Student: The target is regulatory protein zeste from Myrmicinae, or possibly one domain of it: MQRQKNFSDAEKKSLINLIFLQRDVIENKESDRLIMVKKDKAWADITAQYNVNATIPRSEKSLRNCWDNMKKAARKYCAAIKRESYKTGINFFKNMMKYYRYAHQR

The starting binder is a nanobody, numbered sequentially along its chain: EVQLVESGGGVVQPGGSLRLSCVASRIDFSKSSMAWYRQTPGNQRDWLATITSDGSLYYADSVKGRFTVSRDNAKNTVYLQMNSLRPEDTALYYCRDNKDGYWGQGTLVTVSS

How does it sit?

Tutor: Its CDR2 lies against a target helix. Binder Thr50 touches target Ala48, while binder Tyr58 hydrogen-bonds to Asp45 and rests on Ala48 and Gln49. Binder Asp54 forms a salt bridge with target Lys41, but also sits near the like-charged Asp45.

In CDR3, Asn98 touches target Thr47 and bonds backbone to backbone with Glu60, as binder Lys99 does with Glu60 and Lys61. Binder Tyr37 and Arg96 meet target Pro57, and framework Trp47 covers target Val52.

All structures and outcomes here are computed, not measured. Each variant is compared with the parent, the best design so far.

Student: Does changing binder Ser33 to Phe and Asn98 to Gly weaken predicted binding?

Tutor: Yes, greatly, and no reliable pose emerges. Ser33, in CDR1, only grazes target Ala44, so a ring may not fit. Glycine removes the side chain against target Thr47 and may loosen CDR3. Either change could be responsible.

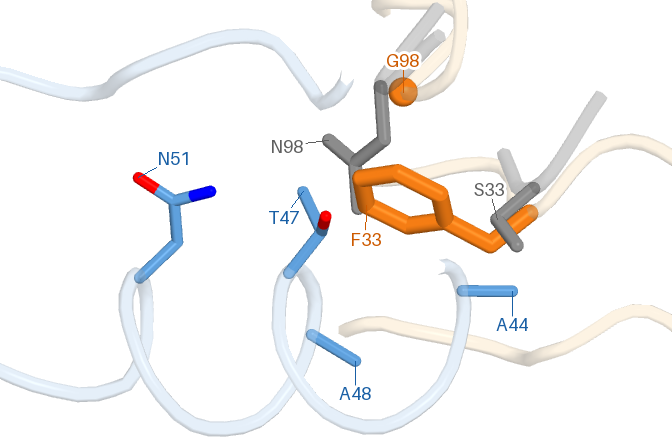
Ser33 to Phe and Asn98 to Gly near target Ala44, Thr47, Ala48 and Asn51, with old side chains gray, new ones orange and target residues blue. These views use one predicted model apiece and draw its polar contacts as dashes; only those that persist from model to model count as bonds in the text.

Student: Characterise the predicted outcome of Ser56 to Gln.

Tutor: Severely impaired binding. This CDR2 serine just brushes target Lys41 and Asp45. Glutamine could in principle bond to either, but its placement is uncertain, and the contacts leave the loss unexplained.

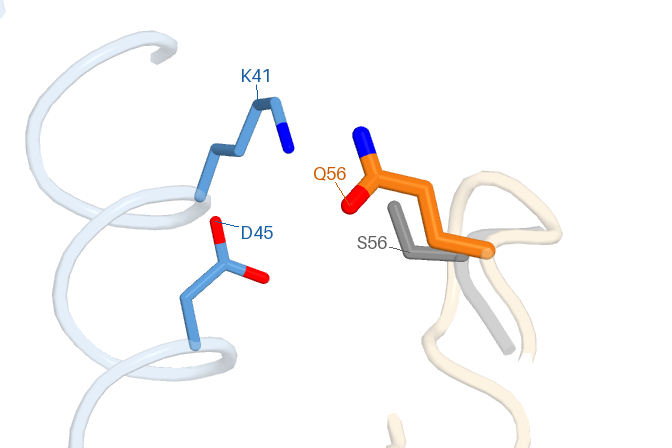
Ser56 to Gln, overlaid on the parent's pose, beside target Lys41 and Asp45.

Student: Is Asp54 to Glu with Tyr58 to Met a help, a hindrance or neither?

Tutor: A major predicted hindrance, with no dependable pose. Glutamate keeps the charge that pairs with target Lys41, at greater length. Methionine lacks both the hydroxyl for target Asp45 and the ring over Ala48 and Gln49. I suspect the methionine, but the pair cannot show that.

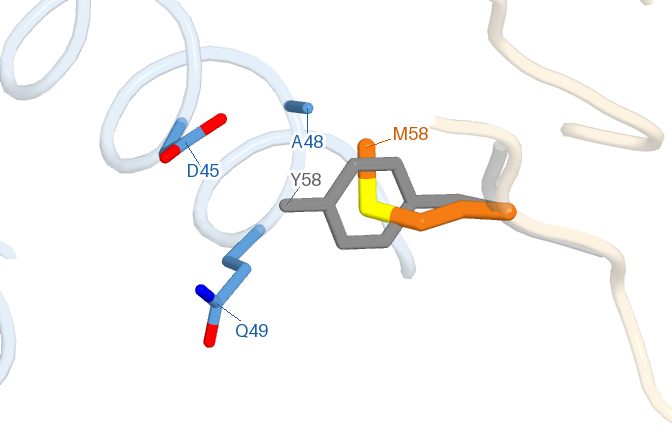
Tyr58 to Met, overlaid on the parent's pose, with target Asp45, Ala48 and Gln49.

Student: Does Tyr58 to Trp make the binder stick better in the model?

Tutor: No, predicted binding is worse and the pose uncertain. Tryptophan is aromatic, but wider, with its hydrogen-bond donor in a different place. It probably cannot both cover the helix and reach target Asp45.

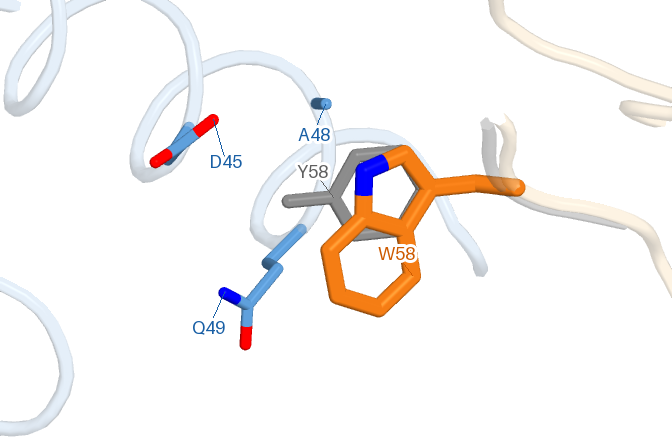
Tyr58 to Trp, superimposed on the parent's pose, facing target Asp45, Ala48 and Gln49.

Student: Does the Gly101 to Ala variant outperform the parent?

Tutor: No, it is predicted to underperform badly, without a settled pose. Gly101, in CDR3, barely meets target Ser59. Even a methyl group may crowd that spot, or the loop may need backbone angles that favor glycine.

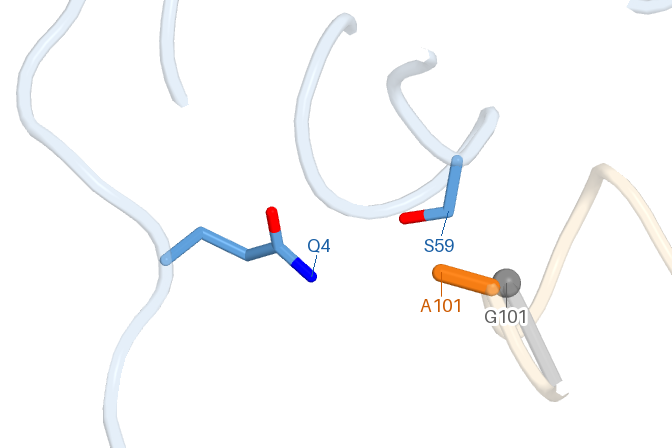
Gly101 to Ala, overlaid on the parent's pose, near target Gln4 and Ser59.

Student: What would you anticipate from Asp100 to Ile?

Tutor: A steep decline in predicted binding, with no convincing placement. Asp100 only skims target Ser59 and Lys61. A branched, oily side chain may suit that polar edge poorly, though such faint contacts explain little.

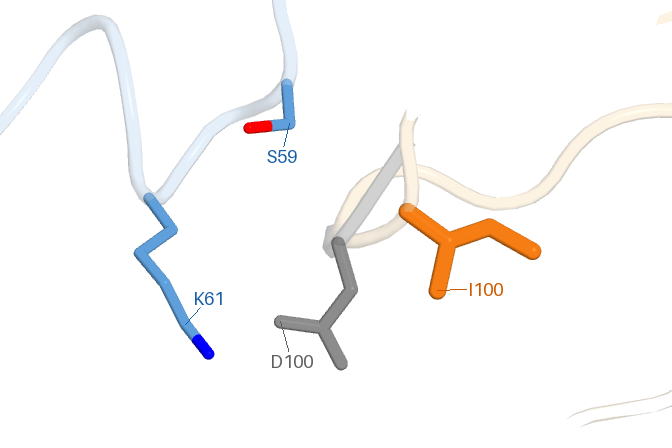
Asp100 to Ile, superimposed on the parent's pose, beside target Ser59 and Lys61.

Student: Does Gly101 to Ile weaken binding?

Tutor: Yes, sharply, in the prediction, and again the pose is unresolved. With both alanine and isoleucine faring poorly beside target Ser59, I infer that this position has little tolerance for a side chain.

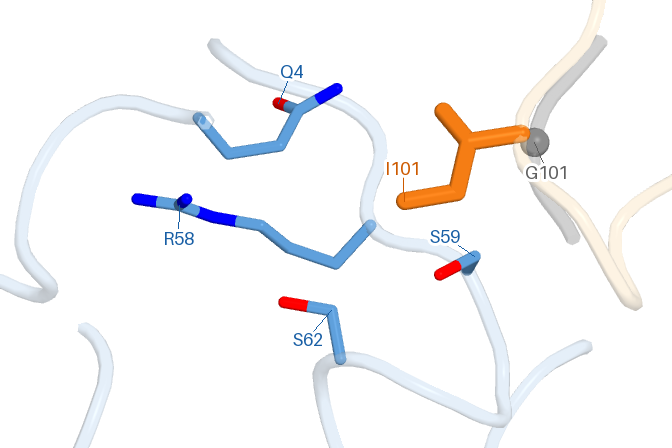
Gly101 to Ile, overlaid on the parent's pose, among target Gln4, Arg58, Ser59 and Ser62.

Student: How would you characterise Asn98 to Glu with Asp100 to Ala?

Tutor: Essentially unchanged predicted binding, so the parent stays. Glu98 keeps the backbone bond to target Glu60 but loses the packing on Thr47. Ala100 skims target Ser59 and Lys61 as before, and binder Asp54 no longer sits close to target Asp45. Gains and losses may cancel.

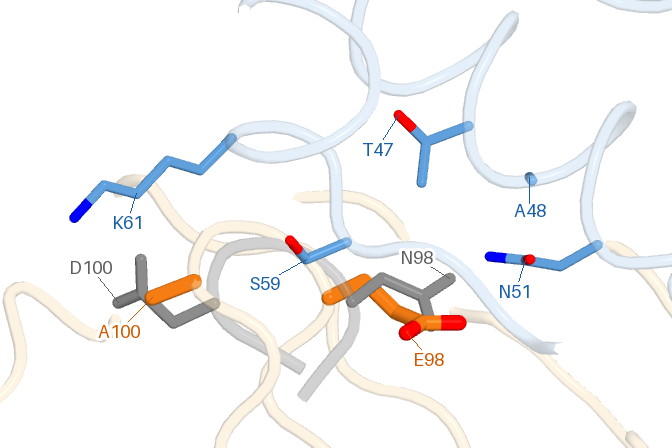
Asn98 to Glu and Asp100 to Ala, with target Thr47, Ala48, Asn51, Ser59 and Lys61.

Student: What is your verdict on Asp100 to Ser?

Tutor: A large hindrance in the model, leaving no trustworthy pose. Serine is small and polar, so bulk cannot explain every loss at this spot by target Lys61. Perhaps CDR3 benefits from an acid, which Glu98 supplies in the alanine variant.

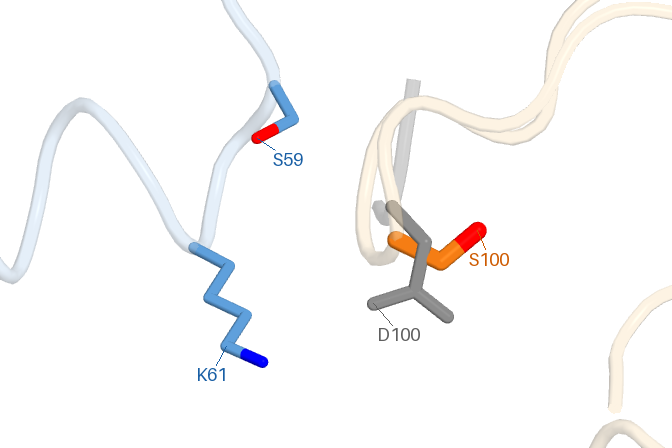
Asp100 to Ser next to target Ser59 and Lys61.

Student: Does Asn98 to Asp make the binder stick better?

Tutor: Yes, predicted binding improves greatly, and this becomes the parent. Aspartate keeps the same packing on target Thr47 and backbone bond to Glu60, so the contacts do not explain the gain. It has nearly asparagine's shape, and its charge may steady a loop that also carries Arg96 and Lys99.

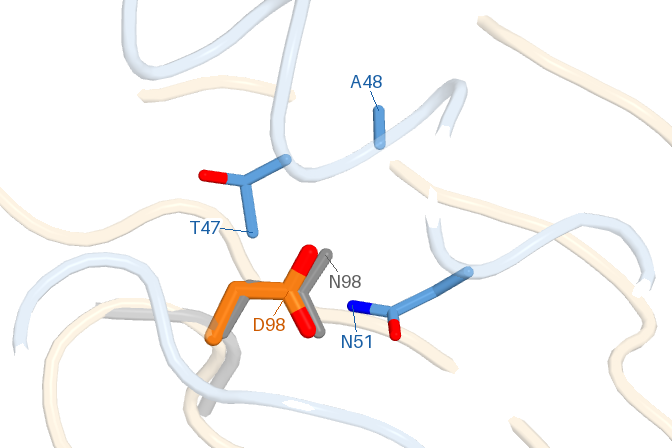
Asn98 to Asp beside target Thr47, Ala48 and Asn51.

Student: Does Ser56 to Asp with Tyr58 to His outperform this parent?

Tutor: No, it is predicted to fall far short. Ser56, which hydrogen-bonds to target Lys41 in this parent, gives way to an acid that pairs with Lys41 but lies near Asp45. His58 loses the bond to target Asp45 and hardly touches the helix. Binder Thr50 leaves target Ala48, and binder Asp54 loses its salt bridge, so the new bridge comes with several losses.

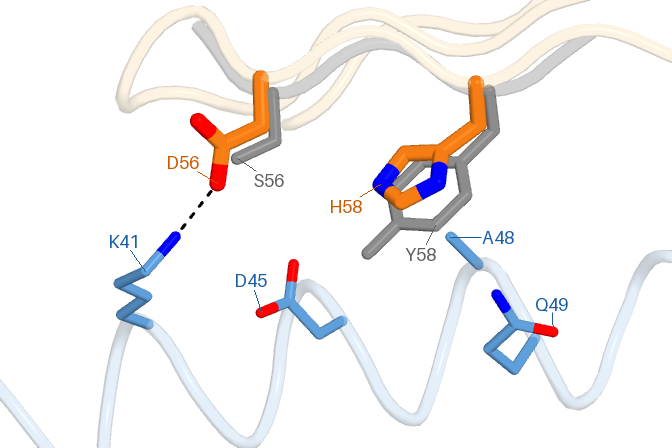
Ser56 to Asp and Tyr58 to His, facing target Lys41, Asp45, Ala48 and Gln49.

Student: What do you expect from Thr52 to Tyr with Asp98 to Ser?

Tutor: A large predicted decline, with no clear pose. Thr52, in CDR2, rests on target Ala44, where tyrosine may be too big. Serine gives up the charge at 98 and offers less to target Thr47. Their effects cannot be separated.

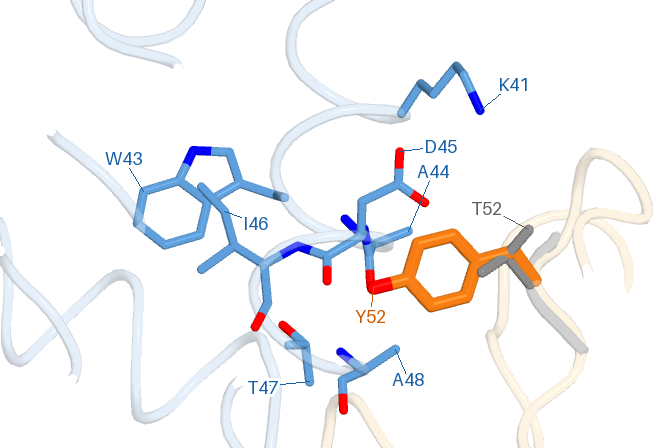
Thr52 to Tyr, overlaid on the parent's pose, by target Lys41 and the stretch from Trp43 to Ala48.

Student: Does Thr50 to Met weaken binding?

Tutor: Yes, heavily, by prediction, and the binder finds no firm placement. Thr50 sits against target Ala48. An alanine lets its partner come close to the helix, so methionine's long side chain may have nowhere to go.

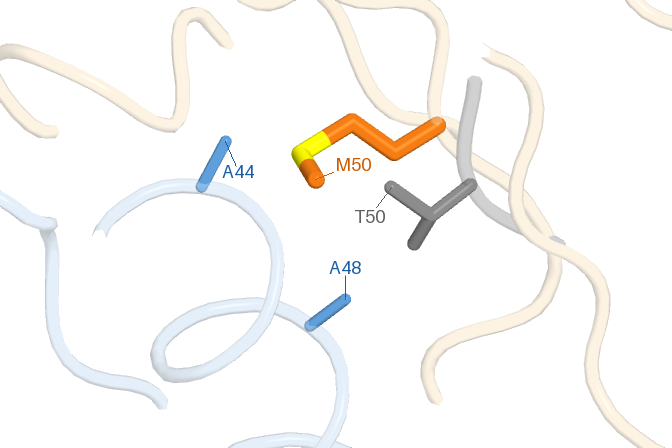
Thr50 to Met near target Ala44 and Ala48.

Student: Characterise Tyr58 to His by itself.

Tutor: Greatly impaired predicted binding, with an uncertain pose. Histidine is harmful here even without Asp56. Its smaller ring probably cannot reach target Asp45 while covering Ala48 and Gln49.

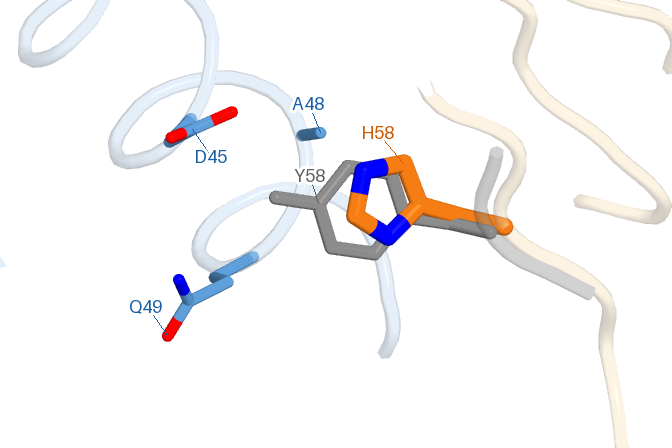
Tyr58 to His opposite target Asp45, Ala48 and Gln49.

Student: Is Ser56 to Arg a help, a hindrance or neither?

Tutor: Neither, really, in the prediction, so it is not kept. Arginine trades the hydrogen bond to target Lys41 for a salt bridge with Asp45. Meanwhile, binder Thr52 stops packing on target Ala44, and binder Asp54 on Lys41, which may offset the new pairing.

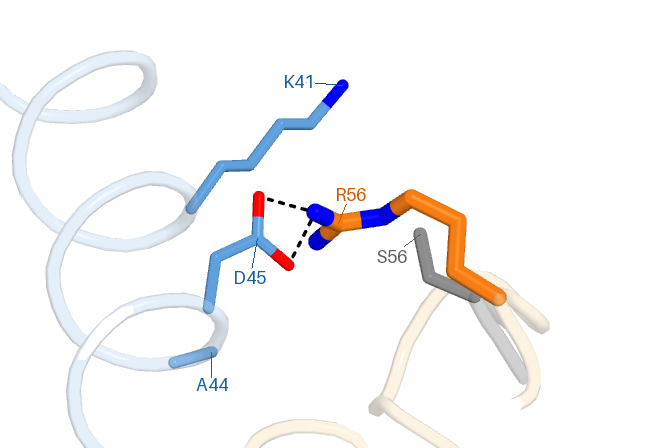
Ser56 to Arg with target Lys41, Ala44 and Asp45.

Student: Does Asp54 to Gly with Gly55 to Asp make it stick better?

Tutor: Yes, predicted binding improves, and both changes join the parent. The packing and salt bridge with target Lys41 disappear, and neither new residue holds a steady target contact. However, binder Ser56 now hydrogen-bonds to target Asp45. Moving the glycine and the acid may reshape the CDR2 turn, though neither change can take the credit alone.

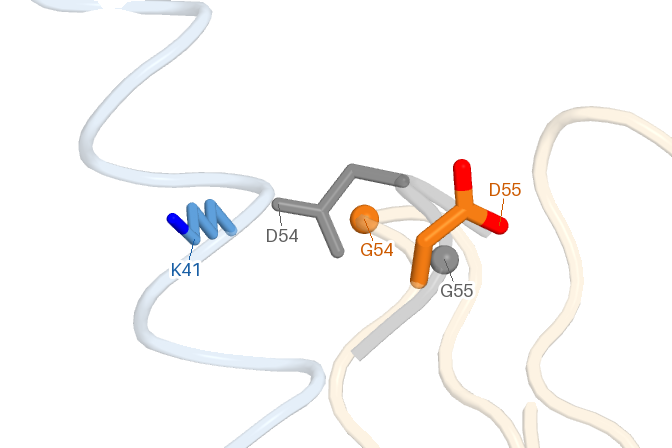
Asp54 to Gly and Gly55 to Asp near target Lys41.

Student: Does Ser56 to Arg with Asp98 to Gly outperform that parent?

Tutor: No, it does far worse in the model, with no reliable pose. Arginine replaces the serine bonded to target Asp45, and glycine removes the side chain on Thr47. Arginine's earlier tolerance points toward the glycine, but that comes from a different CDR2 turn.

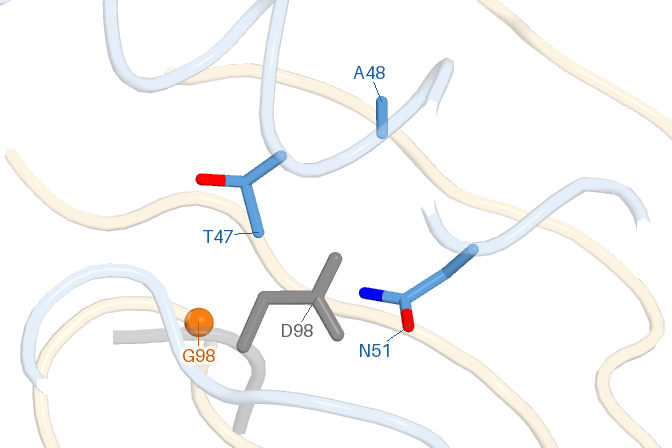
Asp98 to Gly by target Thr47, Ala48 and Asn51.

Student: What would you anticipate from Asp98 to His?

Tutor: A large drop in predicted binding. Histidine keeps the contact with target Thr47 and the backbone bond to Glu60, and even adds packing on Asn51. Contacts alone miss the cause, which may be the lost negative charge or the added bulk.

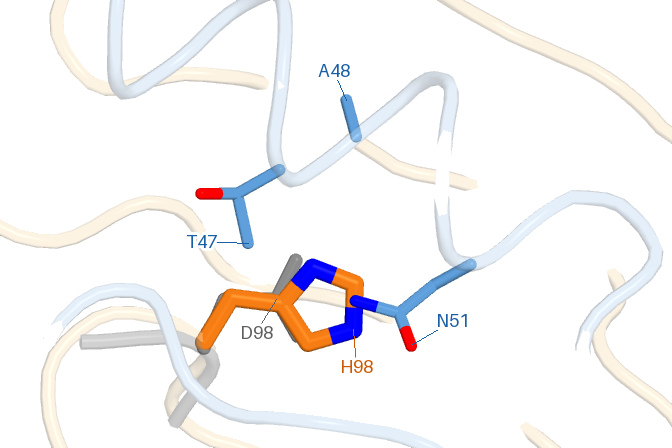
Asp98 to His against target Thr47, Ala48 and Asn51.

Student: Does Tyr58 to His weaken binding in the current parent?

Tutor: Yes, the predicted loss is large. Tyr58 here hydrogen-bonds to target Asp45 and Gln49 and lies on Ala48 and Gln49. Histidine retains only the Ala48 contact, suggesting that tyrosine's reach and hydroxyl matter.

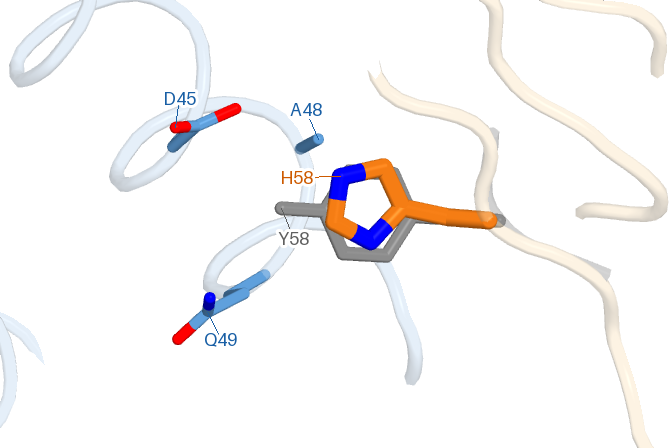
Tyr58 to His alongside target Asp45, Ala48 and Gln49.

Student: Which design comes out best overall?

Tutor: The one carrying Asp54 to Gly, Gly55 to Asp and Asn98 to Asp. It has a confidently modelled interface and is predicted to bind far better than the start: EVQLVESGGGVVQPGGSLRLSCVASRIDFSKSSMAWYRQTPGNQRDWLATITSGDSLYYADSVKGRFTVSRDNAKNTVYLQMNSLRPEDTALYYCRDDKDGYWGQGTLVTVSS

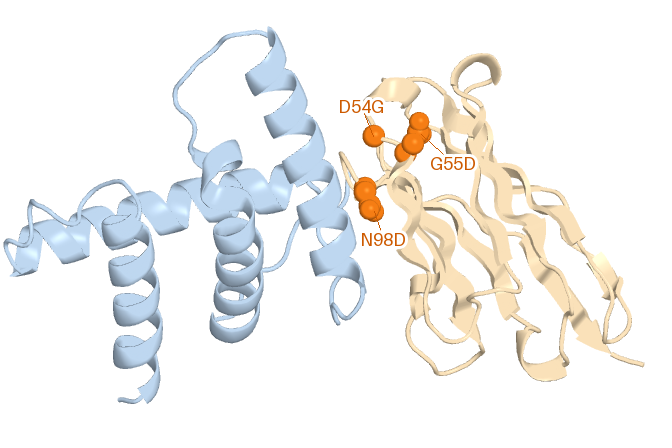
The whole final complex, with the target pale blue, the binder pale orange and side chains that differ from the start as orange spheres.

Student: What does this target want from a binder?

Tutor: Along the target helix, the predictions favor tyrosine at binder position 58, bonding to Asp45 and Gln49 while covering Ala48. They favor compact side chains such as threonine at 50 and 52, against target Ala48 and Ala44. Binder Ser56 reaches target Asp45 once Gly54 and Asp55 are in place, and the salt bridge to Lys41 appears dispensable.

In CDR3, they favor aspartate at 98 against target Thr47, with backbone bonds from 98 and 99 to the Glu60 and Lys61 segment. Binder Lys99 also forms a salt bridge with Glu60. Binder Trp47 on target Val52 and Arg96 on Pro57 complete the interface, though no variant tests those or Lys99.

The predictions argue against replacing Tyr58 or Gly101, adding bulk at 50, putting glutamine at 56 or histidine at 98, and swapping Asp100 alone for serine or isoleucine. An extra contact or salt bridge does not by itself improve predicted binding here, so judge it by what it displaces.